# Substitutions in a minibinder against a carboxymuconolactone decarboxylase-like protein

The target is a carboxymuconolactone decarboxylase-like domain-containing protein from the Terrabacteria group.

Target sequence: MKERINLYQTAPEAVKLMLQFEEYKNTTGFDPKLIELIKIRSSQINKCAYCLDMHTKDARAIGETEQRIYCLNAWRESPFYNDAERAALELTEAVTSISTNGVPNHVYEFVRKHFDEKQFVDLIVLINTINSWNRLAISVSNVPGQYKPVTQQ

Starting binder sequence: SEFMKVLAEVVAVVLKNAPNYNMHKHFWQLEKLIEKGDEKKAYKKMRMLLSDEHFYDSFLEFAKKNGIEEIVDKLIELALSQ

Folding the sequences together gives this model.
């Protein structure tokens, strides 16, 4: 297994910008488990193995269950997610695949039942962040498997 | 302080040469703490990283590959002392 480019050594300034973008999550007040669900779901849709490996490990490290991860790809058919999580997942799918149908009005309305206007924008920023990482990781063929979360967070 | 000066020097090398996401991310977070002058949090974070066996081994390997074993050994000594 080989990567095309070592992103971190080749373009450390680009990585720094992405890490600053990631720090936006600290302004949102969102449950870290919700943030990881968004990251995993986007990574499933984009088929980013590197990001799936990382964020399933990160989710497990903060107490997410295996079953909620295993079933996330089929979340609509599963009783494991509350309505706020379902709203965030619906928006994640719409924004990740934005060229398909944009963000339909019924998705916006569902999200607004659980998130105010600022939180709606916050979700979009979080979704954009993981989508940007997915694109970088796929484009440079980052190799999954080596990542290990630091055990204390 | 001596800890913060040594840490800043190591952070600069890591951020220029980081081999992976995890090492780049954690040292970028340390850089932010250095910029704020938050020695207590920098010390705590460095001790946490060193207590993780996989990170510790990776960090020592990085030090060897980049020829900075001496300053990394000093950092570890300072981070682990009370």
């Amino acid at each position: 297994m080989k990567e095309r480019i070592n992103l971190y050594q080749t373009a450390p300034e680009a990585v720094k910008l992405m890490l600053q973008f990631e720090e936006y999550k600290n302004t949102t007040g969102f449950d870290p488990k919700l943030i990881e669900l968004i990251k995993i779901r986007s990574s499933q849709i984009n088929k980013c193995a590197y990001c799936l490996d990382m964020h399933t490990k990160d989710a497990r490290a903060i107490g997410e269950t295996e079953q909620r991860i295993y079933c996330l790809n089929a979340w609509r058919e599963s009783p494991f997610y509350n309505d706020a999580e379902r709203a965030a997942l619906e928006l994640t799918e719409a924004v990740t695949s934005i060229s398909t149908n944009g963000v339909p009005n019924h998705v916006y309305e569902f999200v607004r039942k659980h998130f105010d206007e600022k939180q709606f924008v916050d979700l979009i920023v979080l979704i954009n962040t993981i989508n940007s990482w997915n694109r970088l990781a796929i484009s440079v063929s980052n190799v999954p498997g080596q990542y290990k979360p630091v055990t204390q967070q | 302080s001596e800890f913060m000066k040594v840490l800043a020097e190591v952070v600069a090398v890591v951020l220029k040469n980081a081999p992976n996401y995890n090492m780049h991310k954690h040292f970028w977070q340390l850089e932010k703490l250095i910029e704020k002058g938050d020695e207590k949090k920098a010390y705590k974070k460095m001790r946490m990283l060193l207590s993780d066996e996989h990170f510790y081994d990776s960090f020592l390997e990085f030090a060897k590959k980049n020829g900075i074993e001496e300053i990394v050994d000093k950092l570890i000594e300072l981070a682990l002392s009370q």

All structures and binding changes described here were predicted by computation, and none was checked by measurement.

## Helix 2 and the loop leading into it

The first design carried K25L in the binder's helix 2, and the substitution was predicted to be tolerated, with no clear change in binding. K25 had rested against target L19, whereas leucine only grazed it. Putting a hydrophobic residue beside a hydrophobic partner did not produce a closer fit. The starting sequence remained the template, the best design so far and the basis for the next.

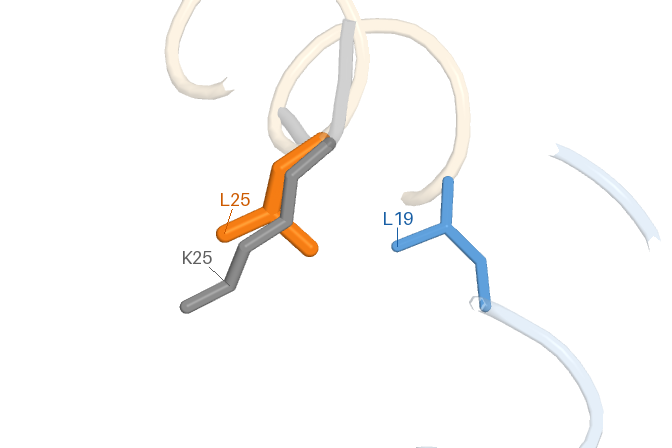
K25L beside target L19, with the old side chain in gray, the new one in orange and target residues in blue. Dashes in these pictures mark polar contacts in a single prediction; the discussion ignores those that don't recur across predictions.

Q29H, one turn further along the helix, was predicted to weaken binding. The glutamine had made only marginal contact with target E23, and the histidine variant could not be placed reliably on the target. A flexible amide may suit the neighborhood of that carboxylate better than a rigid ring, though so faint a contact explains little.

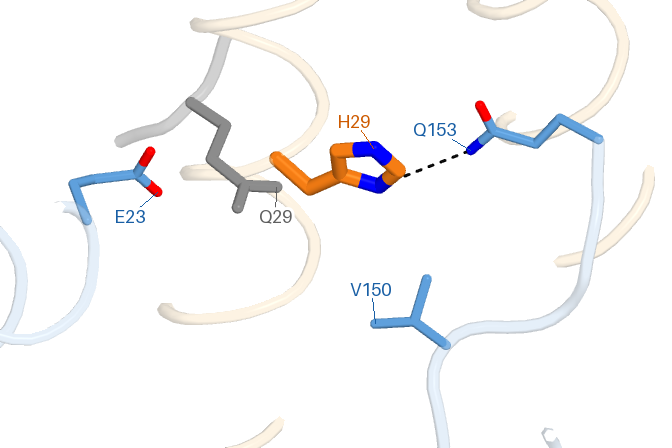
Q29H with target E23, V150 and Q153.

In the loop before helix 2, N20L gave a poorer predicted binder. N20 had just brushed target Y8, and with leucine the binding arrangement became uncertain. There was hardly any contact to lose, so the asparagine may have mattered more for the shape of the binder's own loop.

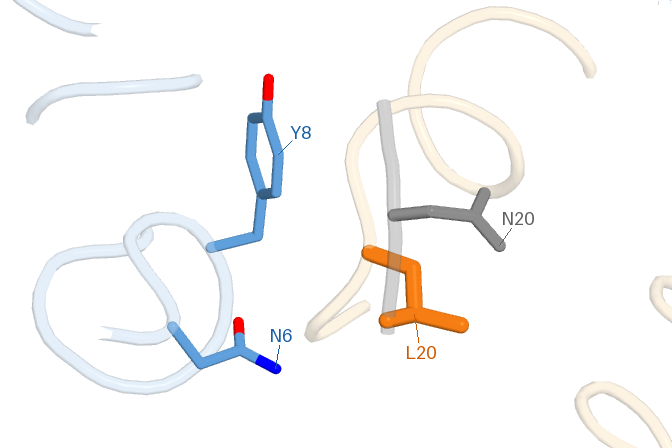
N20L near target N6 and Y8.

With A18L, in the same loop, the modelled interaction got weaker. The alanine had sat at the fringe of target N6, Y8 and Q9, and no dependable complex emerged for the variant. One possibility is that the loop needs a small residue here to settle against the target.

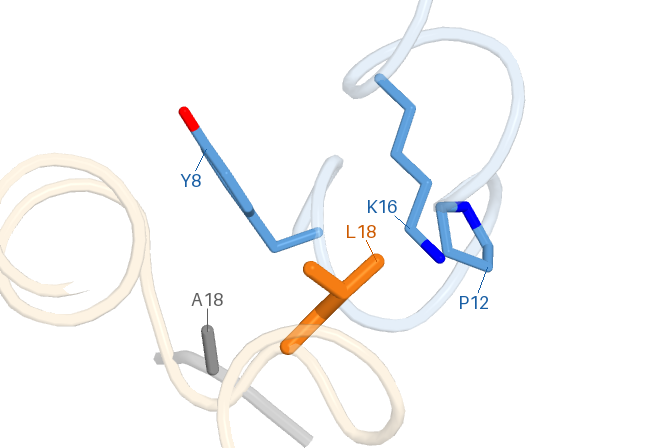
A18L with target Y8, P12 and K16.

## Helix 3 and target V150

L49K, in the binder's helix 3, was predicted to bind worse. L49 had lain against V150, in a loop near the target's C-terminus that binder H26, M48 and D52 also touched. The lysine variant had no trustworthy placement. A charged group is a poor partner for valine, and losing leucine's branched, nonpolar surface probably disturbed this patch.

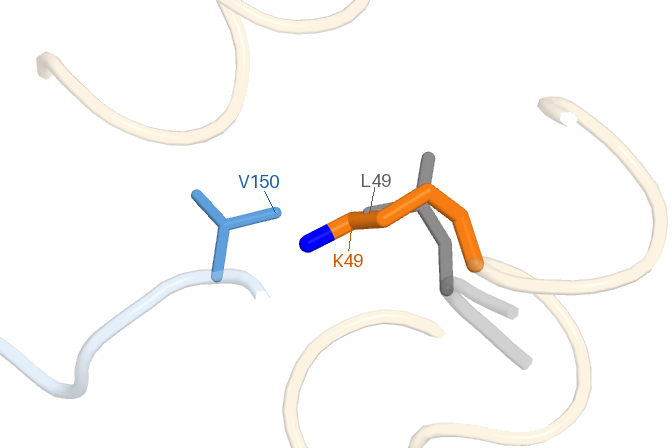
L49K beside target V150.

## The aromatic residues of helix 2

W28D was predicted to be damaging. The tryptophan had spread across K16, L19, Q20 and E23 on a target helix, and without it the model could not settle on a binding mode. A broad ring can cover both a leucine and the carbon stems of polar side chains. Aspartate offers little such surface and would probably bring a negative charge close to E23.

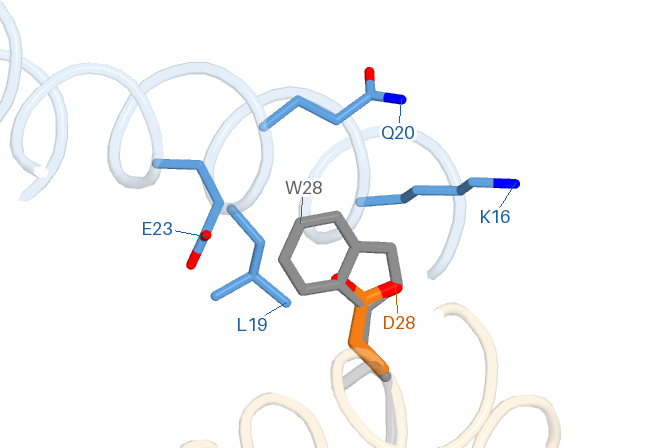
W28D, with the variant laid onto the earlier design's pose, beside target K16, L19, Q20 and E23.

The design with Y21R was a poorer predicted binder than the template. Y21 had nestled among target Y8, L19, M54 and W133, a largely aromatic and hydrophobic group. The arginine variant's position was too uncertain to read contacts from, but a flexible, charged side chain seems an unlikely substitute for a ring in these surroundings. The template was still the starting sequence.

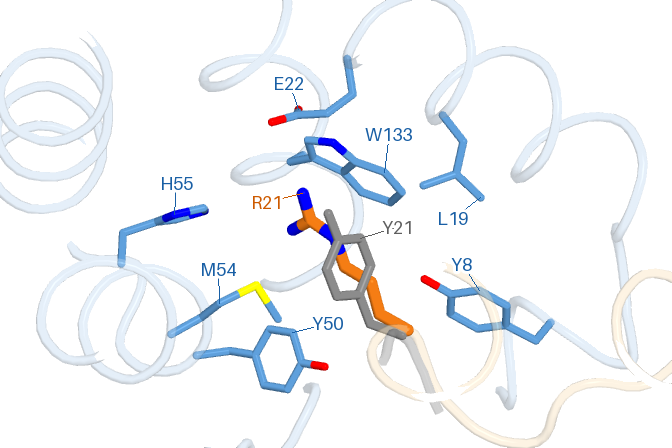
Y21R among target Y8, L19, E22, Y50, M54, H55 and W133.

## The loop facing target N6, Y8 and Q9

P19L was predicted to strengthen binding. The proline had only skimmed target N6, Y8 and Q9, while the new leucine lay against Q9 and made a backbone hydrogen bond to N6. Elsewhere, binder Y21 reached target Y147 and binder D52 gained a hydrogen bond to target T151, although binder N17 lost its backbone bond to Q9.

Proline restricts the backbone and has no amide hydrogen to donate, so replacing it may have let the loop meet the target more closely. P19L was carried into the template.

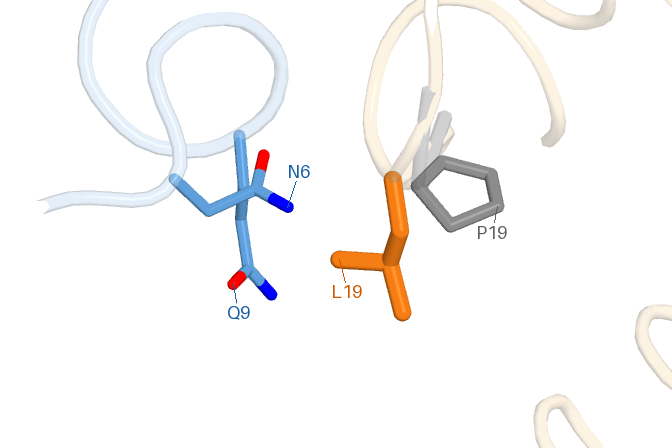
P19L with target N6 and Q9.

At the neighboring position, N20D was predicted to be advantageous, and it too joined the template. The contacts did not explain why: both residues barely reached target Y8, and binder H24 lost its contact with target P12. Position 20 comes just before helix 2, where aspartate often stabilizes a helix by capping its first turn. Such an internal effect is plausible here, but remains an inference.

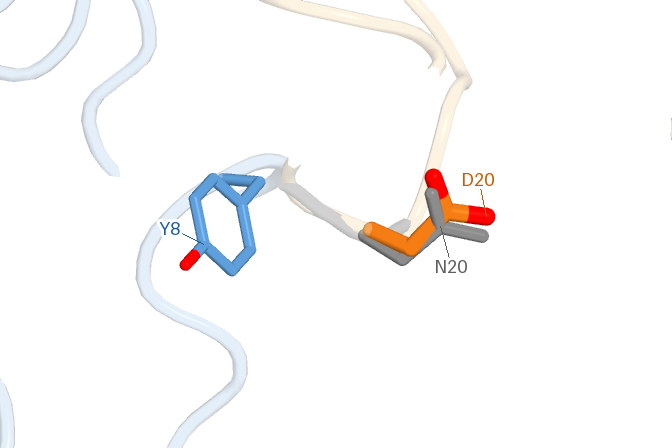
N20D beside target Y8.

Lengthening that side chain with D20E made the modelled interaction weaker. Glutamate kept the charge and the same faint contact with target Y8, and binder H24 even regained target P12. Charge alone therefore seems insufficient. Capping would fit all the variants at this position, since aspartate and asparagine usually do it better than glutamate or leucine. D20 stayed.

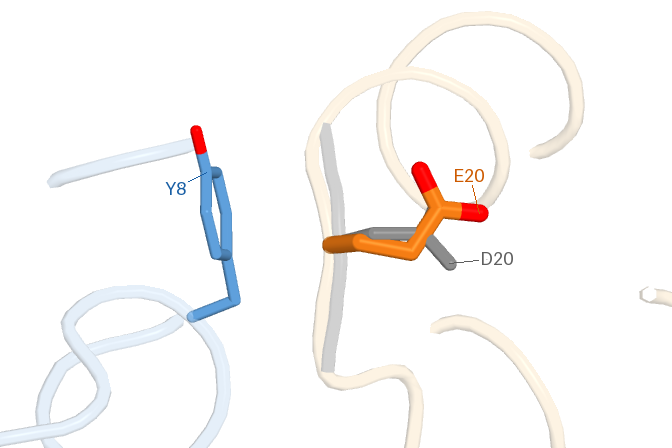
D20E beside target Y8.

## Helix 2 against the target helix from P12 to E23

Q29D was predicted to bind far worse. Glutamine had sat at the edge of target E23, and the aspartate variant yielded no reliable complex. Two nearby carboxylates would be expected to repel each other. That cannot account for the earlier histidine result, but both replacements gave up a long, neutral amide able to donate a hydrogen bond to glutamate.

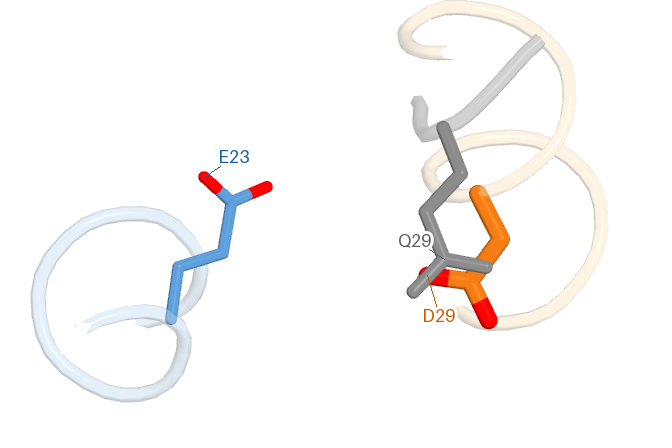
Q29D near target E23.

H24F produced a far better predicted binder. In the template, H24 had touched target Y8 and V15 and hydrogen bonded to the backbone of Y8. Phenylalanine gave up that bond but covered Y8, P12, V15, K16 and L19 of the target. This surface is mostly nonpolar, counting the stem of the lysine, so a hydrophobic ring probably suited it better than a polar imidazole.

Binder K16, N17 and A18 also gained backbone hydrogen bonds to target Q9. Meanwhile, binder L19 stopped packing against target N6, and binder Y21 drew away from target Y8. H24F became part of the template, alongside P19L and N20D.

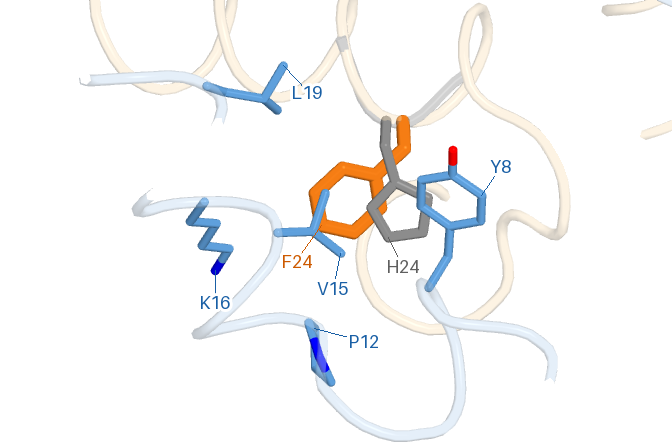
H24F with target Y8, P12, V15, K16 and L19.

Enlarging the ring with F24W was predicted to weaken binding greatly. Tryptophan touched the same target residues as phenylalanine. The design even gained contacts: binder L19 with target N6, binder Y21 with target Y8, and a salt bridge from binder K32 to target E23. These changes do not explain the loss. The bulkier ring, with its polar NH, may simply have fitted less well.

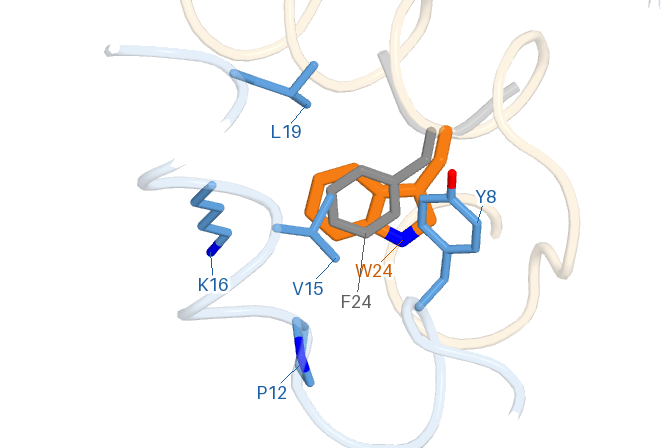
F24W with target Y8, P12, V15, K16 and L19.

## The contacts around target Q9 and V150

A18L was tried again on the updated template, where the modelled interaction got much weaker. A18 now made a backbone hydrogen bond to target Q9, but leucine only hovered near N6, Y8 and Q9. The bonds from binder K16 and N17 to Q9 disappeared as well. The larger side chain probably shifted this stretch of backbone, which agrees with the earlier suggestion that position 18 needs to be small.

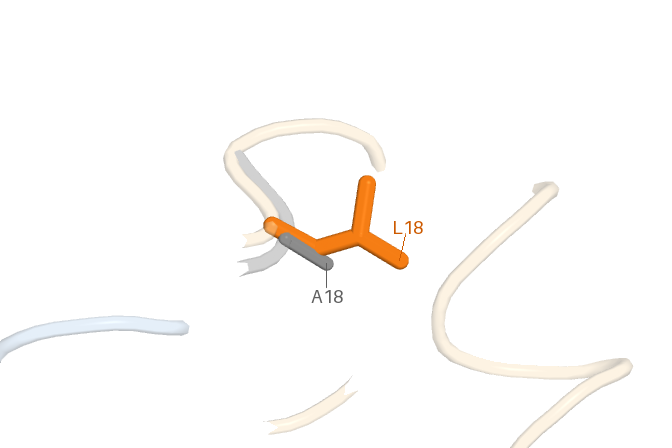
A18L, with no target residue close enough to be drawn.

L49A was predicted to be severely damaging. In this template L49 only grazed target V150. The alanine made a backbone hydrogen bond to target Q152, and binder M48 also met Q152. However, binder K16, N17 and A18 lost their bonds to target Q9, and binder K25 came close to the like-charged K25 of the target.

Such scattered changes suggest that the binder had shifted. Since both lysine and alanine fared poorly, leucine may help support the binder's shape in addition to touching V150.

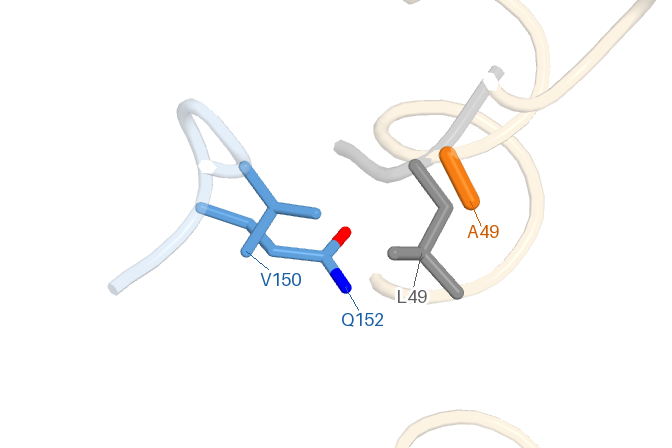
L49A with target V150 and Q152.

## Positions 21 and 24 around target Y8 and L19

Adding a hydroxyl with F24Y gave a poorer predicted binder. Tyrosine retained target Y8, V15, K16 and L19, but lost contact with P12. No new hydrogen bond appeared, so the hydroxyl may have been an uncompensated polar group on a nonpolar patch.

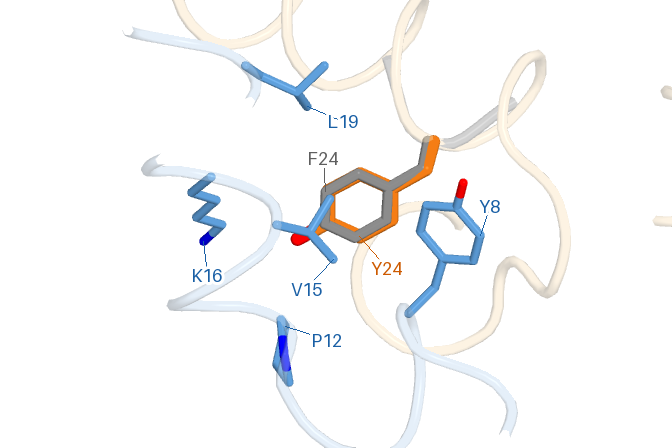
F24Y with target Y8, P12, V15, K16 and L19.

Y21T was predicted to bind worse. The template's tyrosine contacted target L19, M54, W133 and Y147. Threonine kept M54 and Y147 and picked up Y8, but no longer reached L19 or W133. A hydrogen bond that the template made between binder Q29 and target E23 was also lost. Together with Y21R, this suggests that the site wants both the reach and the ring surface of tyrosine.

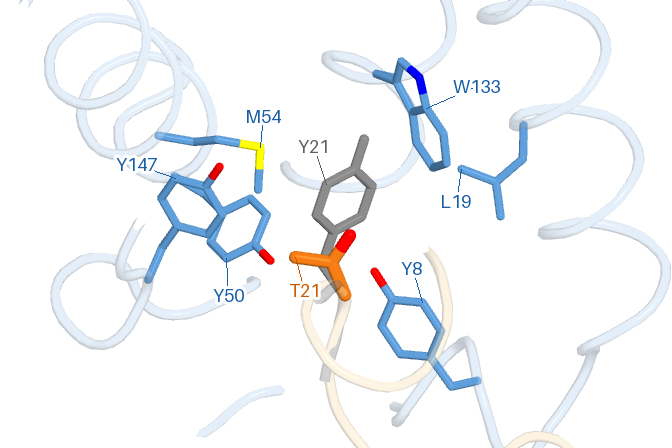
Y21T among target Y8, L19, Y50, M54, W133 and Y147.

With F24L, predicted binding weakened sharply. Leucine held on to target Y8 and V15 but left P12, K16 and L19 uncovered. Binder Y21 regained target Y8, while the backbone bonds from binder K16, N17 and A18 to target Q9 vanished. Hydrophobicity alone was apparently not enough, and a flat ring of phenylalanine's size seemed to matter.

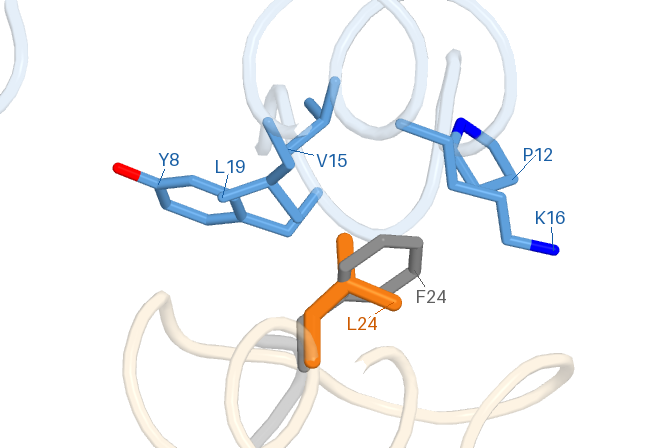
F24L with target Y8, P12, V15, K16 and L19.

## What this target wants from a binder

The best design overall combined P19L, N20D and H24F. It was a far better predicted binder than the starting sequence, and its interface was modelled with confidence.

Final binder sequence: SEFMKVLAEVVAVVLKNALDYNMFKHFWQLEKLIEKGDEKKAYKKMRMLLSDEHFYDSFLEFAKKNGIEEIVDKLIELALSQ

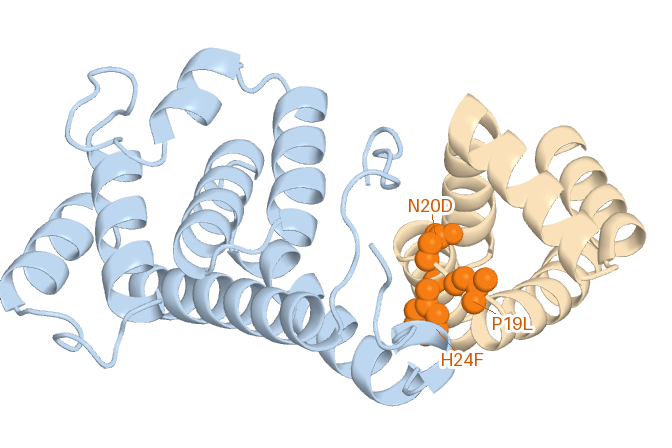
The whole final complex, with the target in pale blue, the binder in pale orange and the side chains that differ from the start as orange spheres.

The predictions favor an aromatic face on the binder's helix 2. Y21 reaches target L19, M54, W133 and Y147, while F24 covers target Y8, P12, V15, K16 and L19, and W28 spans target K16, L19, Q20 and E23. Position 24 was particularly selective, with phenylalanine preferred to histidine, tyrosine, tryptophan and leucine. On the same helix, a neutral glutamine at 29 suits target E23, and position 25 accepts either lysine or leucine.

In the preceding loop, the models favor a small alanine at 18, leucine over proline at 19, and a short aspartate at 20. In the best design, binder residues 16 to 18 made backbone hydrogen bonds to target Q9, and residue 19 made one to N6.

At the target's C-terminal loop, binder H26, M48, D52 and F55 surround V150, with N22 and H54 meeting K148. These positions were not varied, so their preferences remain open, but nearby position 49 favors leucine over lysine or alanine.

The predictions argue against trading the aromatic residues for small or charged ones, adding bulk at 18 or 20, and placing an acid next to target E23. They also caution against judging a design by added contacts alone, since F24W gained contacts and was still predicted to bind far worse.